An isoleucine stands out on this site: a greasy side chain in a charged loop, with two arginines just before it and an aspartate just after. It belongs to the target, cobalt-precorrin-6A reductase from Rhodobacterales, an enzyme of vitamin B12 synthesis.

The target sequence: MRLLLLAGTAEARQVAGRIAGMRGVTALASLNGDTSHPAQLKLPTRIGGFGGRAGFELYLRRHSIDAVLDATHPFAVNITRRTAEVCAETGVAYAQLLRPEWEPGPGDAWTCADREEAVADLIPEGATVFLATGPKGIGRFHGLAGRRILCRRIDQARGAFPFKGGDWIVARPPFTVADEIALFRAHAVDWLVARNSGGGAGRAKLDAAREMGLNVAMIRRPAQPDVLRVPDPEAAVAWVRDLR

The starting design, a 75-residue minibinder: FKERIKDYPVKLDNPEYGEAKIRLYIYEQLADKKYRAIASLIIEGKVMAQYAATVTEIDGEDIIMFEKPLFDPFN

Predicted starting complex, target first:
Amino acid sequence: MRLLLLAGTAEARQVAGRIAGMRGVTALASLNGDTSHPAQLKLPTRIGGFGGRAGFELYLRRHSIDAVLDATHPFAVNITRRTAEVCAETGVAYAQLLRPEWEPGPGDAWTCADREEAVADLIPEGATVFLATGPKGIGRFHGLAGRRILCRRIDQARGAFPFKGGDWIVARPPFTVADEIALFRAHAVDWLVARNSGGGAGRAKLDAAREMGLNVAMIRRPAQPDVLRVPDPEAAVAWVRDLR
Amino acid sequence: FKERIKDYPVKLDNPEYGEAKIRLYIYEQLADKKYRAIASLIIEGKVMAQYAATVTEIDGEDIIMFEKPLFDPFN
């Protein structure tokens, strides 16, 4: 059985490690997401796009792919839709590995937004806002212009922050809960902005916000297509095993 | 044989990271369509991790086996 693993999350790495030696399965990984630990895949790996919908269909046919495990990032819904539609049309087995959303608990002060552009409606003027959404696509937050805005990046920015009131913070991951608390205190952060990606890797900033009583503007995960879905690596491995 | 460098844009699971790519430096031919390489994870222009890798060219596509970490501060 020939499996294509779309590796877009930390959960994809866990599955890859389990299927790399699985009898009756020949697996190929495709890197479209989480590559921070590529050696942990332990699979033959390709990198890059497939050339749109038509290119993906040709790829499945040319490589005689029997099944696709879609472990792409929860926010990559266009990829998930394209993949599920092509698999359905071509008779290739498909499952989405989709990790649970983060849920608020005791001490959390979350208010949700449907999009990055809507975050400014939640955050009062005069607030100090930490954008935990990274430098890519920061223009979507232009409605926050004039508040005190902080966004983290790994290396020094070449230019000024793209809108009024913003400053870059240079720091390299990983960040512990203590690191996040120290940062938020040093800058007098009032609001944290985050995307609900789920999983363990992004928990430190949310745990720090909880401990400090910060307000969180949580950007909702986009609507997912109606597909066969597994919630964790164990269920994904069981699905692959049953396809042999 | 001629050394080559290939850059592959990638997206990371953690959205706090900006632009990222894998740079594949192919520096030795081991056999027909099989090569030794160094793979670098580059985030916002900075080399964040490096791995030994083997590359096999199949149907004009580079298939990579990532092997020994040379430098990986994420682990």

Every structure here is a computer model, and every verdict on binding is a prediction rather than a measurement.

That isoleucine is the target's Ile154, and the binder initially covers it with Tyr17, Ile43 and Met48. Elsewhere, the binder's fifth strand pairs with the target's backbone at Thr45, and a binder loop runs along target Asp34 and Thr35. Each candidate mutates the parent sequence, meaning the best binder so far.

## Candidate 1: positions 11 and 41

Q: Binder Lys11 makes a backbone hydrogen bond with target Asp34, and Leu41, in the third strand, rests against target Thr35 and Ser36. What does K11E+L41R do?

A: The pair is predicted to improve binding and becomes the parent sequence. Glu11 forms a salt bridge with target Lys136, and its backbone bond moves to Gly33. Arg41 keeps the packing and adds a hydrogen bond to Thr35. Both seem to suit this polar surface, and either could be responsible.

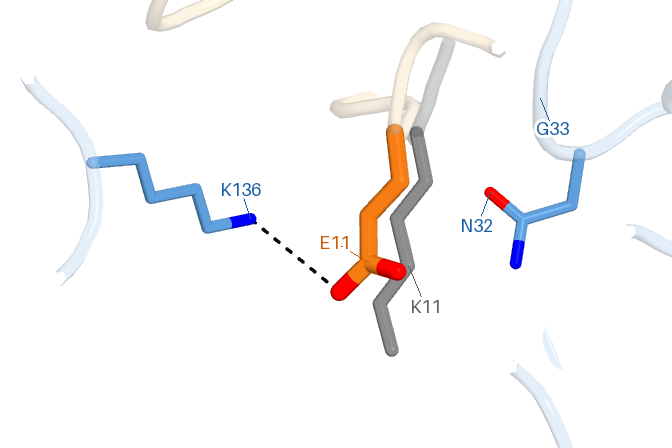
K11E near target Asn32, Gly33 and Lys136, with the old side chain in gray, the new one in orange and target residues in blue. Dashes in these pictures mark polar contacts in a single prediction; the text goes by what most predictions agree on, which may be fewer bonds.

## Candidate 2: positions 19, 46 and 74

Q: Binder Glu19 grazes target Lys136, Lys46 in the fourth strand forms a salt bridge with target Asp155, and Phe74 lies on target Pro173 and Pro174. How does E19D+K46L+F74L fare?

A: It underperforms badly in silico. The binder has no reliable placement, so there are no new contacts to read. Leucine cannot pair with an aspartate, which makes K46L a suspect, but any of the three could contribute.

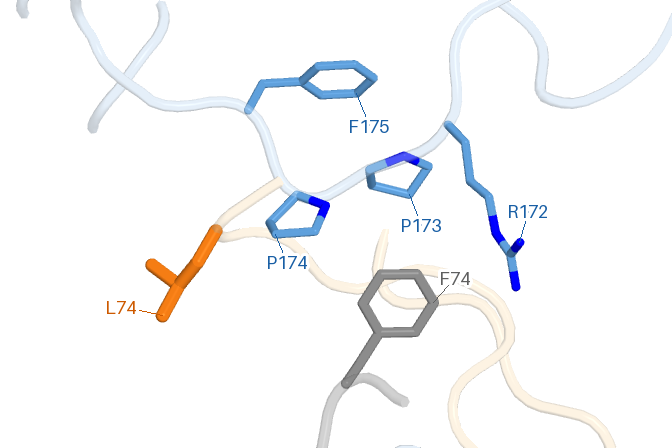
F74L, overlaid on the parent's pose, beside target Arg172, Pro173, Pro174 and Phe175.

## Candidate 3: positions 11 and 74

Q: Binder Glu11 bonds to target Gly33 and Lys136, while Phe74 sits on the target's two prolines. What happens with E11D+F74I?

A: Predicted binding is about the same, and the parent sequence stays. Asp11 keeps the salt bridge without the backbone bond, and Ile74 only brushes target Arg172. An aromatic ring at 74 appears dispensable.

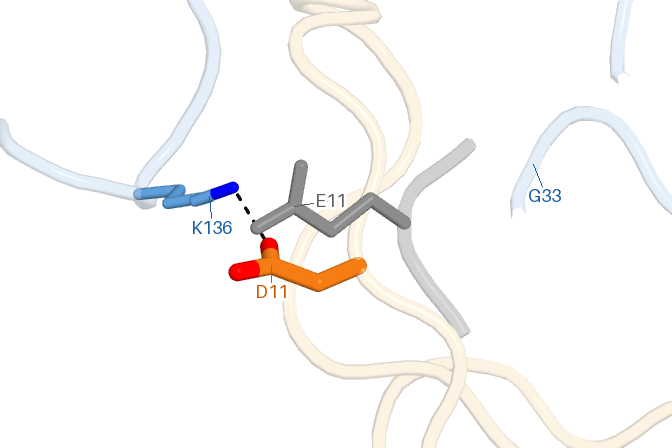
E11D with target Gly33 and Lys136.

## Candidate 4: positions 41, 61 and 67

Q: Binder Arg41 hydrogen-bonds to target Thr35. In the fifth strand, Glu61 pairs with target Arg46 and hydrogen-bonds to Tyr59, while Glu67 skims target Ala39. What comes of R41N+E61L+E67Y?

A: The trio is predicted to weaken binding and is dropped. Asn41 still bonds to Thr35, and Tyr67 finds no lasting partner. Leu61 lies against Tyr59 but gives up both polar links, a plausible cost that is not isolated here.

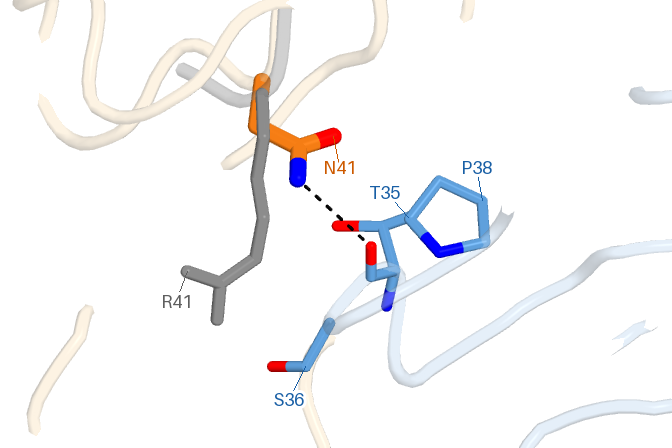
R41N beside target Thr35, Ser36 and Pro38.

## Candidate 5: positions 11 and 46

Q: Binder Glu11 pairs with target Lys136, and binder Lys46 with target Asp155. Where does E11T+K46L land?

A: This candidate is predicted to impair binding severely, and the model cannot settle on a pose. Both salt bridges are ruled out at once, so this result alone cannot say which mutation matters.

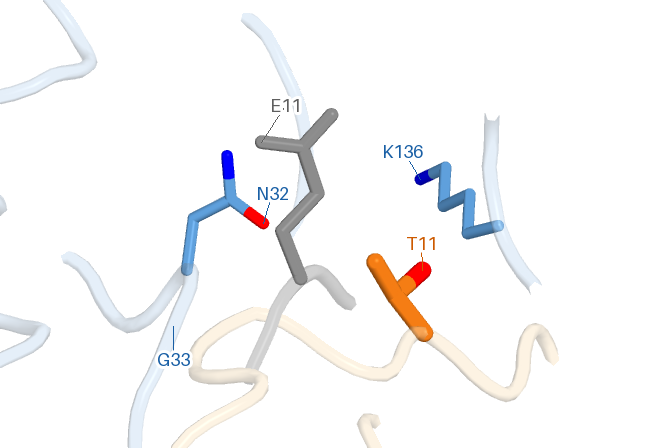
E11T, overlaid on the parent's pose, near target Asn32, Gly33 and Lys136.

## Candidate 6: position 11

Q: Binder Glu11 touches the backbone of target Gly33 and the charge of Lys136. What does E11T do alone?

A: In silico it ties with the parent sequence, which is retained. Thr11 loses the salt bridge but makes backbone bonds with target Asn32 and Asp34, perhaps compensating. That points to K46L as the source of the previous collapse, probably because it leaves target Asp155 facing a hydrophobic side chain.

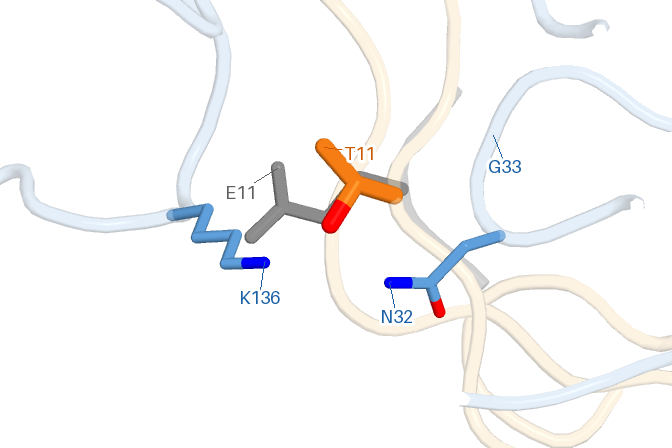
E11T beside target Asn32, Gly33 and Lys136.

## Candidate 7: positions 14 and 44

Q: Binder Asn14 has no consistent partner, while Glu44, in a loop, pairs with target Arg153 and leans on Ile154. How does N14D+E44D compare?

A: There is no real change in predicted binding, so neither is kept. Asp14 sits near the like charge of target Asp34. The shorter Asp44 leaves Arg153 for target Asp155 and Gln156, suggesting that this salt bridge is not essential.

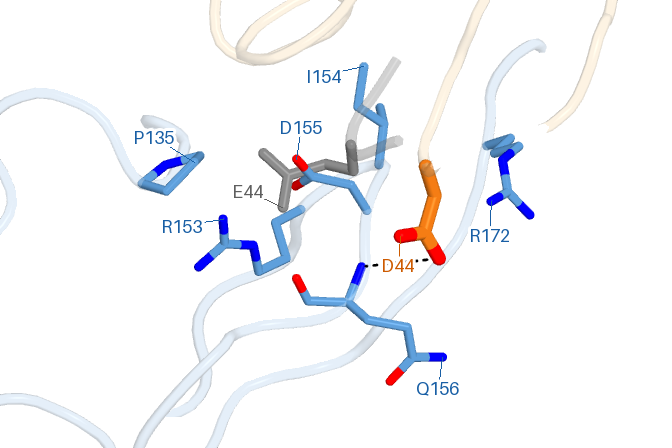
E44D among target Arg153, Ile154, Asp155 and Gln156.

## Candidate 8: positions 10, 12 and 73

Q: In the binder's loops, Val10 rests on target Thr35, Leu12 hovers by target Gly33 through Thr35, and Pro73 grazes target Arg172. What is the effect of V10I+L12P+P73K?

A: It outperforms the parent sequence in silico and replaces it. Ile10 and Pro12 both settle against target Asp34, while Lys73 remains marginal. The backbone bond of binder Glu11 shifts to Asp34, and binder Tyr51 bonds to the backbone of target Ser36. Proline may stiffen the loop in a useful shape, though the three mutations share the credit.

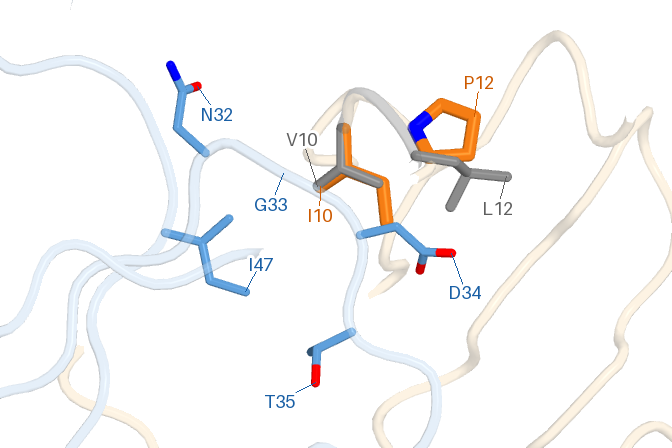
V10I and L12P along target Gly33, Asp34 and Thr35.

## Candidate 9: position 10

Q: Binder Ile10 lies against target Asp34. What does I10F change?

A: Predicted binding holds level, and Ile10 stays. The ring spreads over target Gly33 and Asp34, so there seems to be room for bulk but little reward for it.

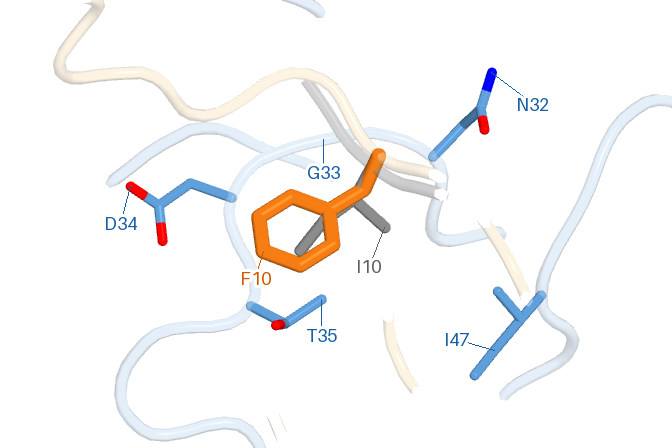
I10F beside target Gly33, Asp34 and Thr35.

## Candidate 10: position 16

Q: Binder Glu16, a loop residue, lies along target Arg152 and forms a salt bridge with it. How does E16M do?

A: The mutation is predicted to impair binding and is rejected. Met16 touches target Arg152, Arg153, Ile154, Pro173 and Phe175, but has no charge to offer. Binder Asp13 also loses its salt bridge to target Arg99, and binder Tyr17 slips off Pro173. Broader packing apparently cannot replace charge pairing here.

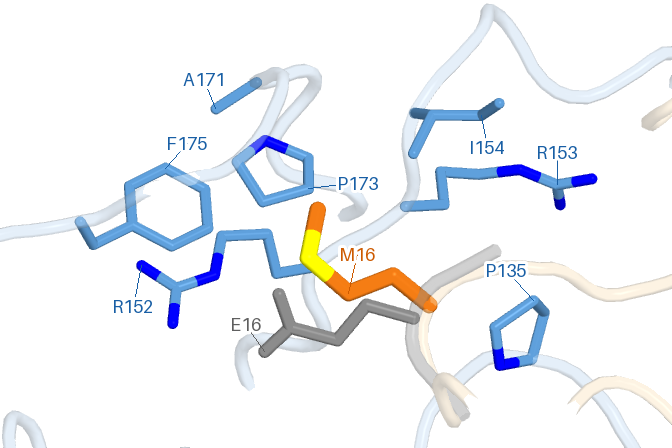
E16M among target Arg152, Arg153, Ile154, Pro173 and Phe175.

## Candidate 11: position 74

Q: In the current parent sequence, binder Phe74 sits against target Ile154 and Arg172. What about F74L by itself?

A: Leucine is predicted to strengthen binding and is carried forward. It makes only glancing contact with target Arg172, Pro173 and Pro174, so the contacts do not explain the gain. The result does make F74L a less likely culprit in candidate 2.

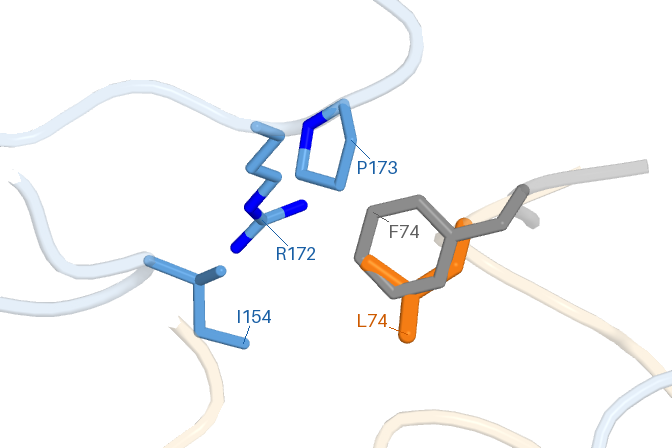
F74L near target Ile154, Arg172 and Pro173.

## Candidate 12: positions 11, 19 and 73

Q: Binder Glu11 now bonds to target Asn32, Gly33 and Lys136. Binder Glu19 and Lys73 just reach target Lys136 and Arg172, respectively. What follows from E11T+E19D+K73D?

A: The combination underperforms in silico and is set aside. Asp73 gains a salt bridge to Arg172, and Thr11 bonds to the backbone of target Asn32 and Asp34, but Asp19 loses touch. Binder Glu16 also gives up its packing on target Arg152 and its backbone bond with Ile154. Since E11T was neutral in an earlier parent, the cause may lie in the other mutations or in the combination.

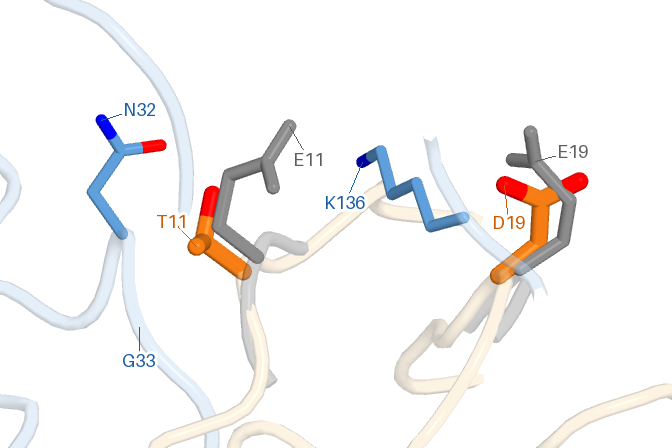
E11T and E19D with target Asn32, Gly33 and Lys136.

## Candidate 13: positions 41, 44 and 46

Q: Binder Arg41, Glu44 and Lys46 engage target Thr35, Arg153 and Asp155, in that order. What is the verdict on R41Q+E44L+K46R?

A: Binding is predicted to weaken sharply, and no trustworthy pose emerges. Arginine preserves the charge at 46, so either lysine's shape matters too or the changes at 41 and 44 do the damage.

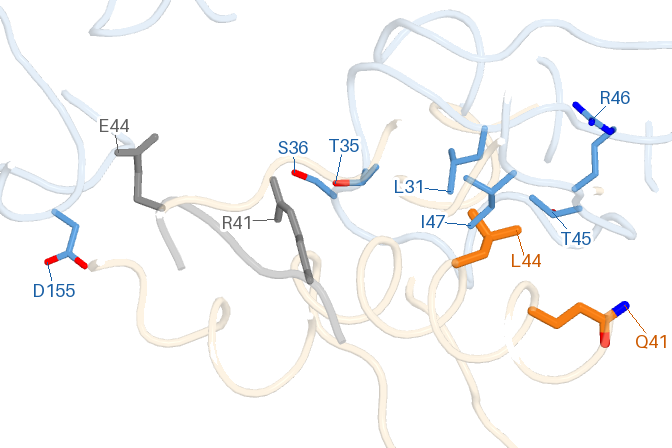
R41Q and E44L, overlaid on the parent's pose, with target Thr35, Ser36 and Asp155.

## Candidate 14: positions 10 to 12

Q: Binder Ile10 now rests on target Thr35, Glu11 bonds to target Asn32, Gly33 and Lys136, and Pro12 skims Gly33. How does I10V+E11T+P12L turn out?

A: It is predicted to impair binding, so the parent sequence stands. Val10 comes away from Thr35, Thr11 has just a backbone bond to target Asp34, and Leu12 leans on that same residue. This undoes part of candidate 8 and hints that Ile10 or Pro12 helps, although the accompanying E11T clouds the comparison.

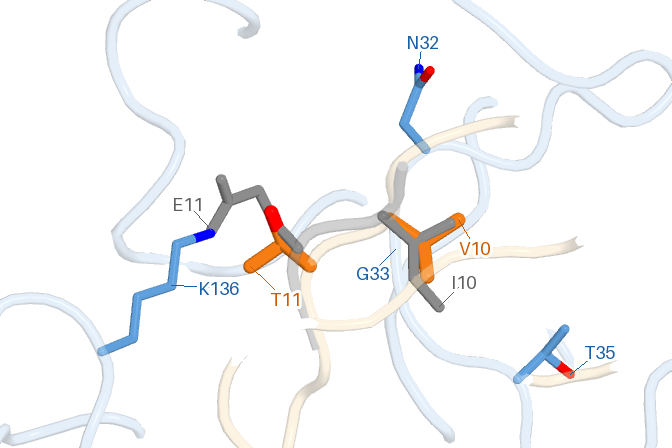
I10V and E11T near target Asn32, Gly33, Thr35 and Lys136.

## Candidate 15: positions 64, 66 and 74

Q: In the binder's fifth strand, Ile64 pairs with the backbone of target Thr45 and touches Ile47, while Phe66 nestles among target Leu31, Pro38, Ala39 and Thr45. Binder Leu74 grazes target Arg172 through Pro174. What does I64P+F66W+L74H bring?

A: It underperforms by a wide margin in silico and is discarded. Pro64 retains a backbone bond to Thr45, Trp66 trades Leu31 and Thr45 for Ile47, and His74 has no stable contact. Binder Asp13 also loses target Arg99. Proline may strain the strand, and tryptophan may be too large for its niche, but neither is tested alone.

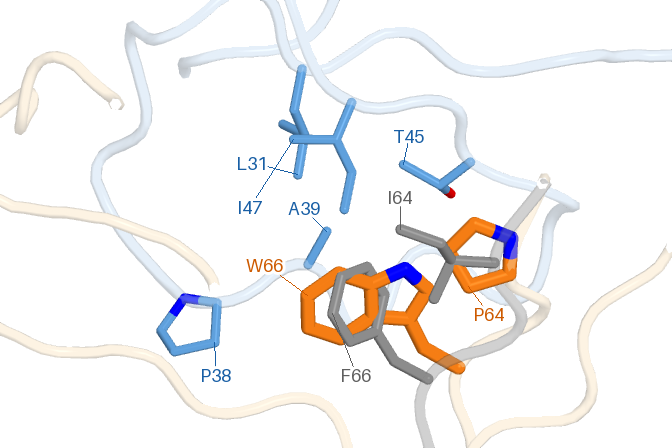
I64P and F66W with target Leu31, Pro38, Ala39, Thr45 and Ile47.

## The resulting design

The overall best is candidate 11, which carries V10I+K11E+L12P+L41R+P73K+F74L. It is predicted to bind far better than the starting design, with a confidently modelled interface.

Its sequence: FKERIKDYPIEPDNPEYGEAKIRLYIYEQLADKKYRAIASRIIEGKVMAQYAATVTEIDGEDIIMFEKPLFDKLN

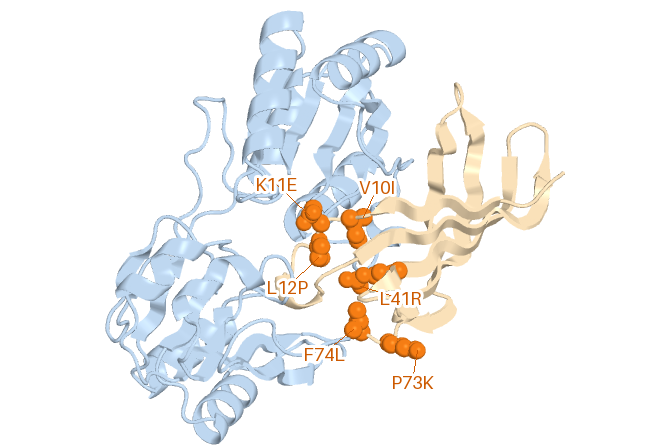
The final complex, with the target in pale blue, the binder in pale orange and side chains that differ from the start as orange spheres.

## What this target wants

Around target Ile154, the predictions favor hydrophobic cover from binder Tyr17 and Ile43, bordered by complementary charges. The best-supported are binder Lys46 opposite target Asp155 and binder Glu16 opposite target Arg152. Binder Asp13 and Glu44 also pair with target Arg99 and Arg153, though the latter bridge looks optional.

Along the fifth strand, the favored models keep Ile63, Ile64, Met65 and Phe66 for nonpolar packing and backbone pairing at target Thr45, with Glu61 facing target Arg46 and Tyr59.

Near target Asn32 through Thr35, the predictions favor a binder loop of Ile10, Glu11 and Pro12, alongside a hydrogen-bonding Arg41. These arrived in groups, and positions 10 and 11 tolerate some alternatives. At binder position 74, leucine is preferred to phenylalanine.

The predictions argue against hydrophobic replacements at binder positions 16 and 46, even when, as at 16, they touch more of the target. With less certainty, they also disfavor removing the charge at 61, placing proline at 64 and enlarging Phe66.